# Tracing substitutions in a minibinder against a phosphohistidine phosphatase

An arginine on a strand stands out among the helices and loops that form this site on a phosphohistidine phosphatase from Dyadobacter.

Target sequence: MKKTLILVRHATAEDQTFRTRDFDRNLNNKGLAEAELMGKWLADSNVRPDIFISSPASRAFKTAEIFAKQLGVNVASINSRADIYDGGPRAYLTSVNAVSEDFSTLILFGHNPDITYFAEYLSGSNIGSMKKSGIAFIEFKEQKWEEISAKTGDLILYKTPKQVGGIE

Starting minibinder, 76 residues: GKELIKELKKELEKLINEIKEIKKEPDSEENEFLIAPNKYGARSKMDVLEDLAQNPDLKEEADKVWDEAQEKLKKL

Computed backbone of the complex, before any changes:
Amino acid sequence: MKKTLILVRHATAEDQTFRTRDFDRNLNNKGLAEAELMGKWLADSNVRPDIFISSPASRAFKTAEIFAKQLGVNVASINSRADIYDGGPRAYLTSVNAVSEDFSTLILFGHNPDITYFAEYLSGSNIGSMKKSGIAFIEFKEQKWEEISAKTGDLILYKTPKQVGGIE
Amino acid sequence: GKELIKELKKELEKLINEIKEIKKEPDSEENEFLIAPNKYGARSKMDVLEDLAQNPDLKEEADKVWDEAQEKLKKL
Repeated sequence: MKKTLILVRHATAEDQTFRTRDFDRNLNNKGLAEAELMGKWLADSNVRPDIFISSPASRAFKTAEIFAKQLGVNVASINSRADIYDGGPRAYLTSVNAVSEDFSTLILFGHNPDITYFAEYLSGSNIGSMKKSGIAFIEFKEQKWEEISAKTGDLILYKTPKQVGGIE
Repeated sequence: GKELIKELKKELEKLINEIKEIKKEPDSEENEFLIAPNKYGARSKMDVLEDLAQNPDLKEEADKVWDEAQEKLKKL
């Protein structure tokens, strides 16, 4: 059974201030527009994520909530994993490897530079650096989630807000 | 502002050139291990450029440096 992994870098956040922890930085107006655009674009496609995982950082979780609403998915079902925020690319792999075989399409919301490294690790393809709200699609034709590892997937699509609707 | 963009450009050029030198060697597995720190460094500096690009006065210069690094990284 084909498996699809959708990797989303969180949308644009407010600038860091001395009064706000990095963890608590929210999406700014540009970021809200990016997430709405890309979430709607995904909802208009034939791809339907059946499991959501997100970093708990405000900017990533809010991006995931906006996508979930566009896709008609209950936001309470988004799985928050603390180690996506600060556990490096191993945390991404651990999250993917732990997905139940009942699911076929995972969407995961995370942070650069780890999320770009992870996408390249899985696919063997060069992305450069993923843009905020960028979406990478990786397919795995004959693996269980627990078997996903280096170069086991194919990067079939990478889309940015600029490509979808001209947000720079 | 503009001084930081200039420094980031120099650092990005150094990091990417080091990747190119490492990749001249034939051992692909060892090359991936050796280049990962440089790719992390480059992406972190590109992230700073993205933040700087939110300032209209810096956007054109920051975007130019970011796009140049992106094209180089994609060709590795």

Nobody measured binding; every structure and effect described here came from a structure prediction model.

That arginine, target Arg9, initially formed salt bridges with Asp47 and Glu50 on the binder's second helix. On the same helix, Tyr40 and Arg43 lay against target Pro113, while the third helix met the target loop around Gly128. Each round altered the reference, meaning the best design so far. Residues belong to the binder unless marked as the target's.

## Round 1: Glu32Arg, Asp47Glu, Leu76Met

Predicted binding was far weaker with Glu32Arg, Asp47Glu and Leu76Met, and no reliable pose emerged. Arg32 put a positive charge where glutamate had paired with target Lys151, and Glu47 lengthened a partner of target Arg9. Either could have been responsible.

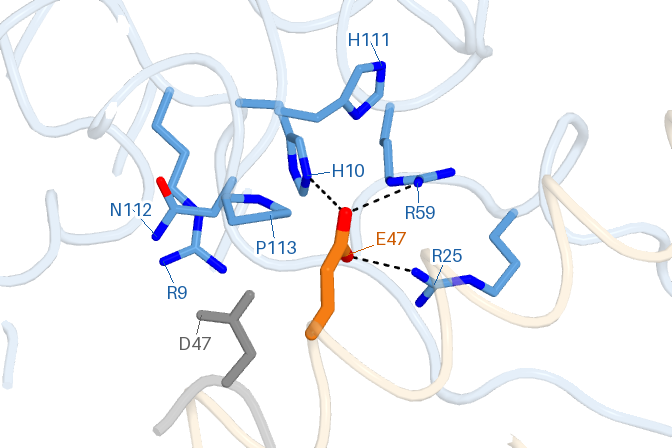
Asp47Glu, with the old side chain gray, the new one orange and target residues, including Arg9 and Asn112, blue. Here and below, any dashes link polar atoms that lie close in one sampled model; the description keeps to bonds found in a majority of the models.

## Round 2: Arg43Ile, Trp66Asp

Arg43Ile with Trp66Asp scored about level with the reference and was not kept. Ile43 retained packing against target Pro113, Thr116 and Ser129 but gave up the salt bridge to target Glu120. Asp66 replaced packing on target Lys131 with a salt bridge, so gains and losses may have cancelled.

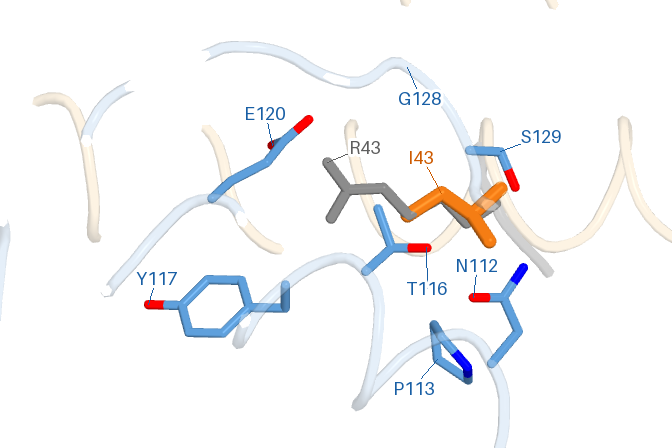
Arg43Ile beside target Pro113, Thr116 and Glu120.

## Round 3: Arg43His, Asp51Glu, Gln54Arg

Arg43His, Asp51Glu and Gln54Arg left predicted binding essentially unchanged, and the reference stood. His43 hydrogen-bonded to target Glu120, and Glu51 preserved a salt bridge with target Lys132. Arg54 paired with target Asp15 but approached the target's positive Arg25 and Lys132, perhaps offsetting that attraction.

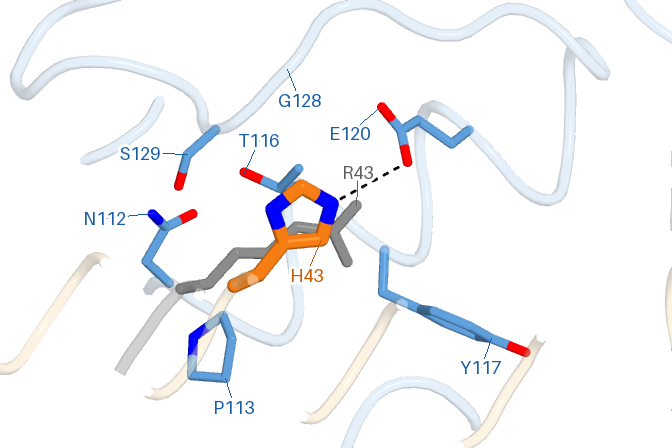
Arg43His near target Thr116, Glu120 and Gly128.

## Round 4: Tyr40Asp, Ser44Leu, Asp51Met

The modelled interface deteriorated sharply under Tyr40Asp, Ser44Leu and Asp51Met, leaving the binder's placement uncertain. Tyr40 had covered target Pro113 and Tyr117 and hydrogen-bonded to target Asp114. Aspartate would remove the ring and set one acid beside another, a plausible but unisolated cause.

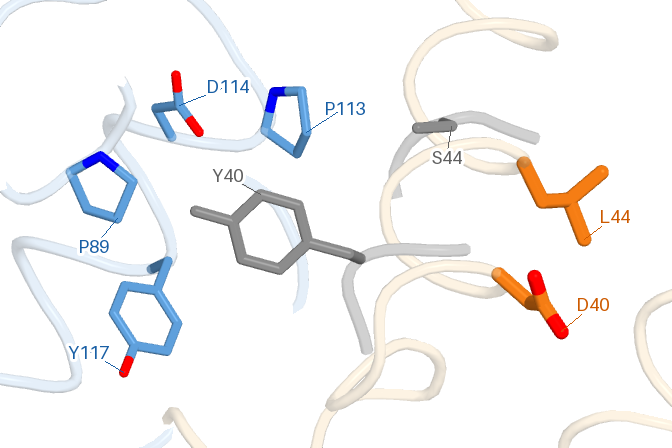
Tyr40Asp and Ser44Leu laid onto the earlier pose, near target Pro113 and Asp114.

## Round 5: Glu32Asp, Asp47Glu, Glu50Asp

Together, Glu32Asp, Asp47Glu and Glu50Asp were expected to hurt greatly. No dependable pose was found, although every charge was conserved. The salt bridges to target Arg9 and Lys151 may therefore depend on reach as well as charge.

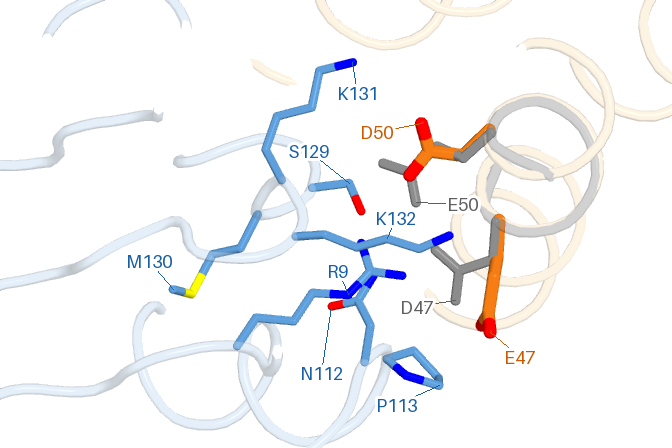
Asp47Glu and Glu50Asp overlaid on the earlier pose, beside target Arg9.

## Round 6: Met46Phe, Asp51Tyr, Leu76Met

Met46Phe, Asp51Tyr and Leu76Met scored far below the reference, without a convincing pose. Met46 had rested on target Ser129, and Asp51 had paired with target Lys132. Bulky, rigid rings may have fitted poorly along this polar loop.

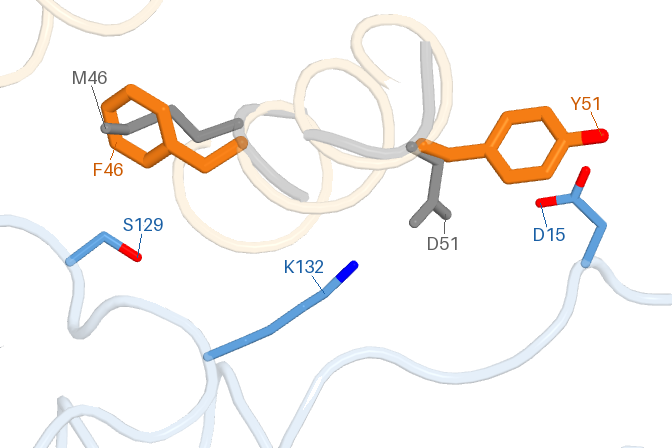
Asp51Tyr and Met46Phe placed on the earlier pose, near target Ser129 and Lys132.

## Round 7: Asp27Lys, Arg43Val, Ser44Ala

Predicted binding was stronger with Asp27Lys, Arg43Val and Ser44Ala, and this design became the reference. Val43 kept the packing on target Pro113, Thr116 and Ser129 without arginine's salt bridge. Ala44 only grazed target Pro113, and Lys27 made no lasting contact. Compact nonpolar groups may suit this patch, though no single substitution could be credited.

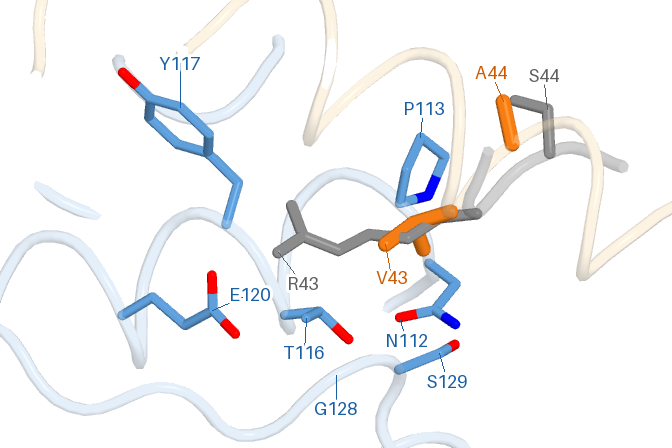
Arg43Val and Ser44Ala beside target Pro113, Thr116 and Ser129.

## Round 8: Asp47Ala, Asp51Arg, Leu73Ala

A design carrying Asp47Ala, Asp51Arg and Leu73Ala was expected to be a much weaker binder. Its pose shifted: position 47 lost target Arg9 and Asn112, position 51 lost target Lys132, and Ala73 scarcely reached target Gly128. Removing both acids probably loosened the second helix's hold.

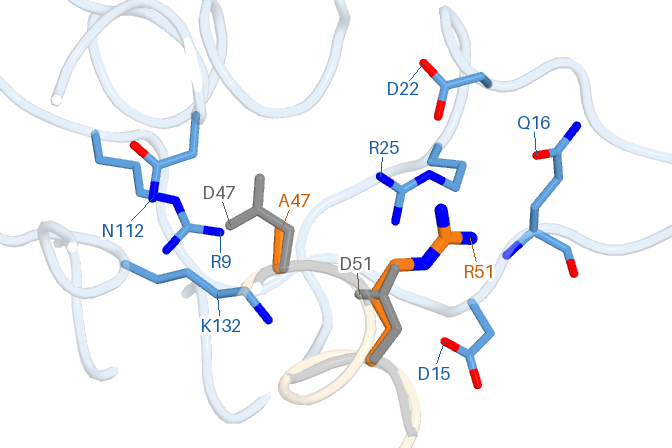
Asp47Ala and Asp51Arg with target Arg9, Asn112 and Lys132.

## Round 9: Val43Leu, Gln70Asp, Lys74Glu

With Val43Leu, Gln70Asp and Lys74Glu, the modelled interface deteriorated greatly. Leu43 touched the same residues as valine. Asp70 kept a hydrogen bond to the target backbone at Ser129 but lost the one at Ile127, where Glu74 now packed, and Lys39 lost its bond to target Asn126. These modest changes did not explain so large a decline.

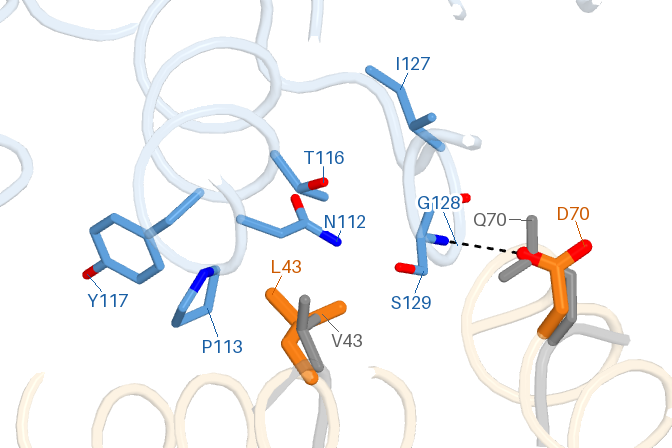
Val43Leu and Gln70Asp near target Pro113, Ile127 and Ser129.

## Round 10: Leu4Glu, Tyr40Ile, Gln70Asp

Leu4Glu, Tyr40Ile and Gln70Asp scored above the reference and were carried forward. Ile40 still lay against target Pro113 and Tyr117 but lost target Asp114, while Asp70 again held only the backbone of target Ser129. Lys74 gained packing on target Ile127, and Glu4 had no steady target partner. The contacts offered no clear reason for the gain.

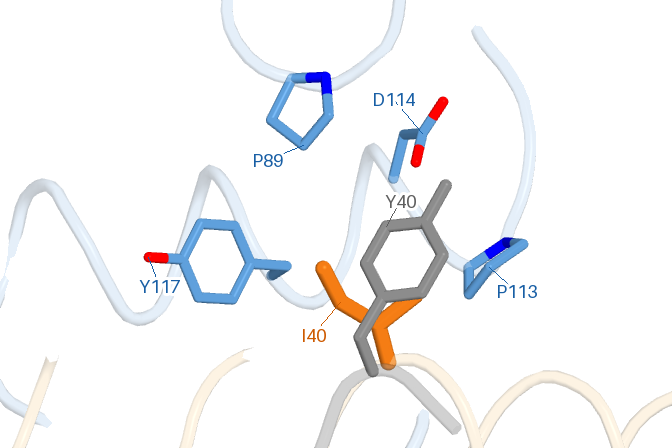
Tyr40Ile among target Pro113, Asp114 and Tyr117.

## Round 11: Val43Phe, Gln54Lys, Leu76Ser

Predicted binding hardly moved with Val43Phe, Gln54Lys and Leu76Ser, so none was retained. Phe43 packed on much the same patch as valine, extending to target Glu120, which suggested room for a ring. Lys54 turned a hydrogen bond with target Asp15 into a salt bridge but sat near the like-charged target Lys132.

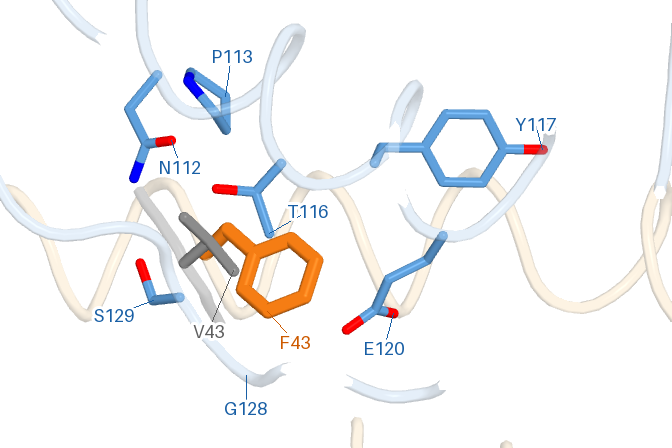
Val43Phe beside target Pro113, Thr116 and Glu120.

## Round 12: Val43Trp, Asp70Glu

Pairing Val43Trp with Asp70Glu was expected to hurt considerably. Trp43 reached target Tyr117, while Ala36 and Ile40 lost their packing there, so the large indole may have displaced its neighbours. Glu70 also forfeited the hydrogen bond to the backbone of target Ser129.

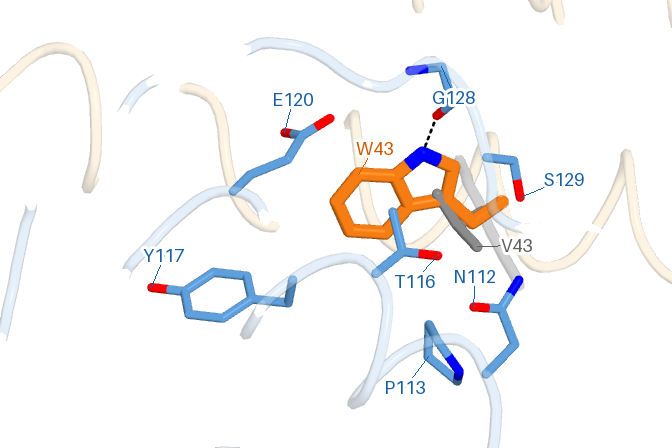
Val43Trp with target Pro113, Tyr117 and Gly128.

## Round 13: Met46Arg, Glu50Val, Asp51Phe

Met46Arg, Glu50Val and Asp51Phe made predicted binding much weaker, and the binder could not be placed confidently. Valine could not replace Glu50's salt bridge to target Arg9. Removing two acids while adding arginine probably suited this positively charged region poorly.

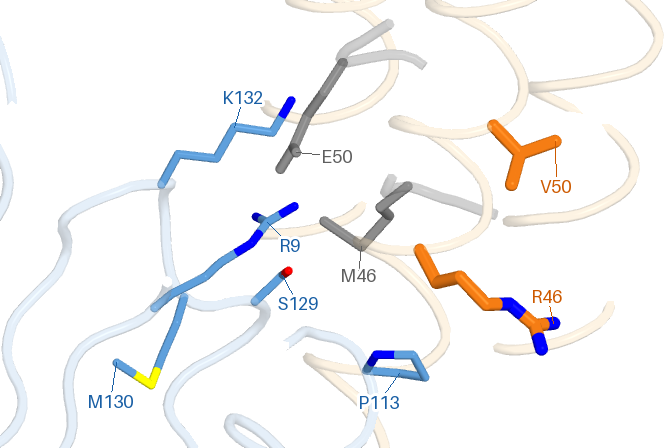
Met46Arg and Glu50Val laid onto the earlier pose, near target Arg9 and Ser129.

## Round 14: Pro37Met, Ile40Tyr

The modelled interface improved with Pro37Met and Ile40Tyr, and both entered the reference. Unlike proline, Met37 packed against target Tyr117. The restored Tyr40 regained its hydrogen bond to target Asp114 and reached target Pro89, while Glu32 paired again with target Lys151. Removing proline may also have steadied the helix, but the two substitutions were not tested apart.

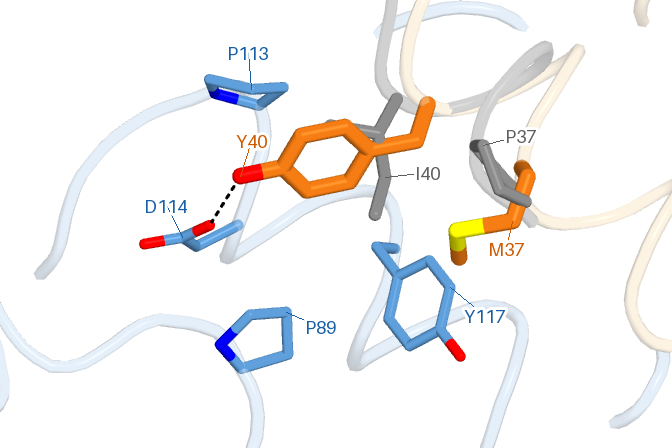
Ile40Tyr and Pro37Met beside target Pro89, Asp114 and Tyr117.

## Round 15: Val43Leu, Glu50Lys

Val43Leu with Glu50Lys scored far below the reference and gave no trustworthy pose. Glu50 had bridged target Arg9 and Lys132, both of which would tend to repel lysine. Leu43, also present in round 9, may have contributed.

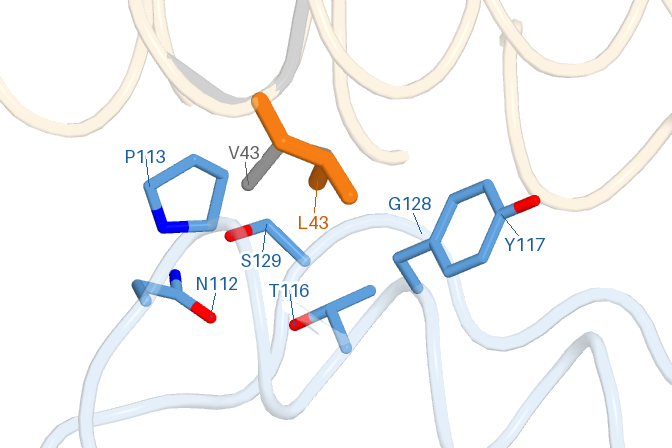
Val43Leu overlaid on the earlier pose, near target Pro113 and Thr116.

## Round 16: Met37Ile, Gln54Ser, Leu73Asn

The variant with Met37Ile, Gln54Ser and Leu73Asn was expected to be a weaker binder. Ser54 maintained the hydrogen bond to target Asp15, but Ile37 lost target Tyr117 and Asn73 merely brushed target Gly128. Reduced packing seemed the likeliest cost.

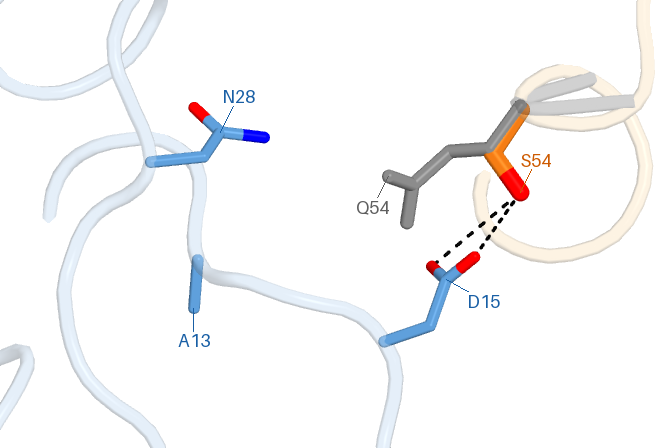
Gln54Ser with target Ala13, Asp15 and Asn28.

## Round 17: Lys39Ile, Asp47Thr, Glu50Asp

Predicted binding became far weaker after Lys39Ile, Asp47Thr and Glu50Asp, with no secure pose. Isoleucine could not reproduce Lys39's polar bonds to target Glu120 and Asn126, and both partners of target Arg9 changed at once. Any of these might have unseated the helix.

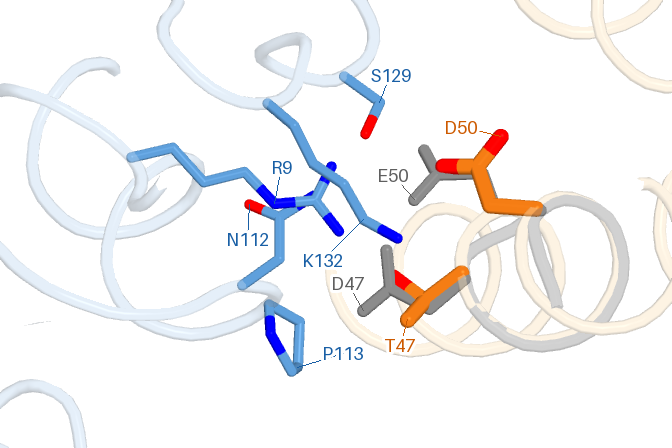
Asp47Thr and Glu50Asp placed on the earlier pose, beside target Arg9 and Asn112.

## The resulting design

The round 14 design was best overall, scoring far above the start with a confidently predicted interface. It carried Leu4Glu, Asp27Lys, Pro37Met, Arg43Val, Ser44Ala and Gln70Asp.

Final sequence: GKEEIKELKKELEKLINEIKEIKKEPKSEENEFLIAMNKYGAVAKMDVLEDLAQNPDLKEEADKVWDEADEKLKKL

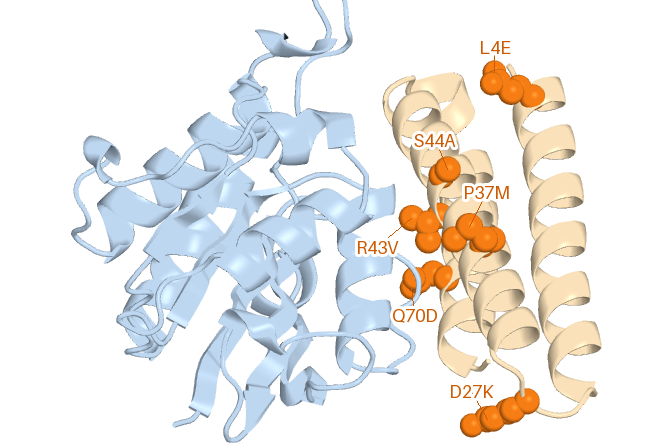
The final complex, with the target pale blue, the binder pale orange and side chains differing from the start as orange spheres.

## What this target wants

The predictions favored aspartate at 47 and glutamate at 50, both facing target Arg9. Every variant that altered either fared far worse, even with charge conserved, although other substitutions always came along.

Around target Pro113 and Tyr117, they favored nonpolar packing from Met37, Val43, Ala44 and Tyr40, which also hydrogen-bonded to target Asp114. Isoleucine was workable at 40. Position 43 followed no simple size rule: designs with isoleucine, histidine or phenylalanine held level, whereas those with leucine or tryptophan fell steeply.

At the edges, the favored design paired Glu32 with target Lys151, Lys39 with target Glu120 and Gln54 with target Asp15. Met46, Trp66, Leu73 and Lys74 packed along the target loop around Ser129, whose backbone hydrogen-bonded to Asp70.

The combinations tested argued against resizing or removing the acids at 47 and 50, placing an acid at 40, swapping the acid at 51 for a bulky or positive group, and giving up packing at 37 and 73.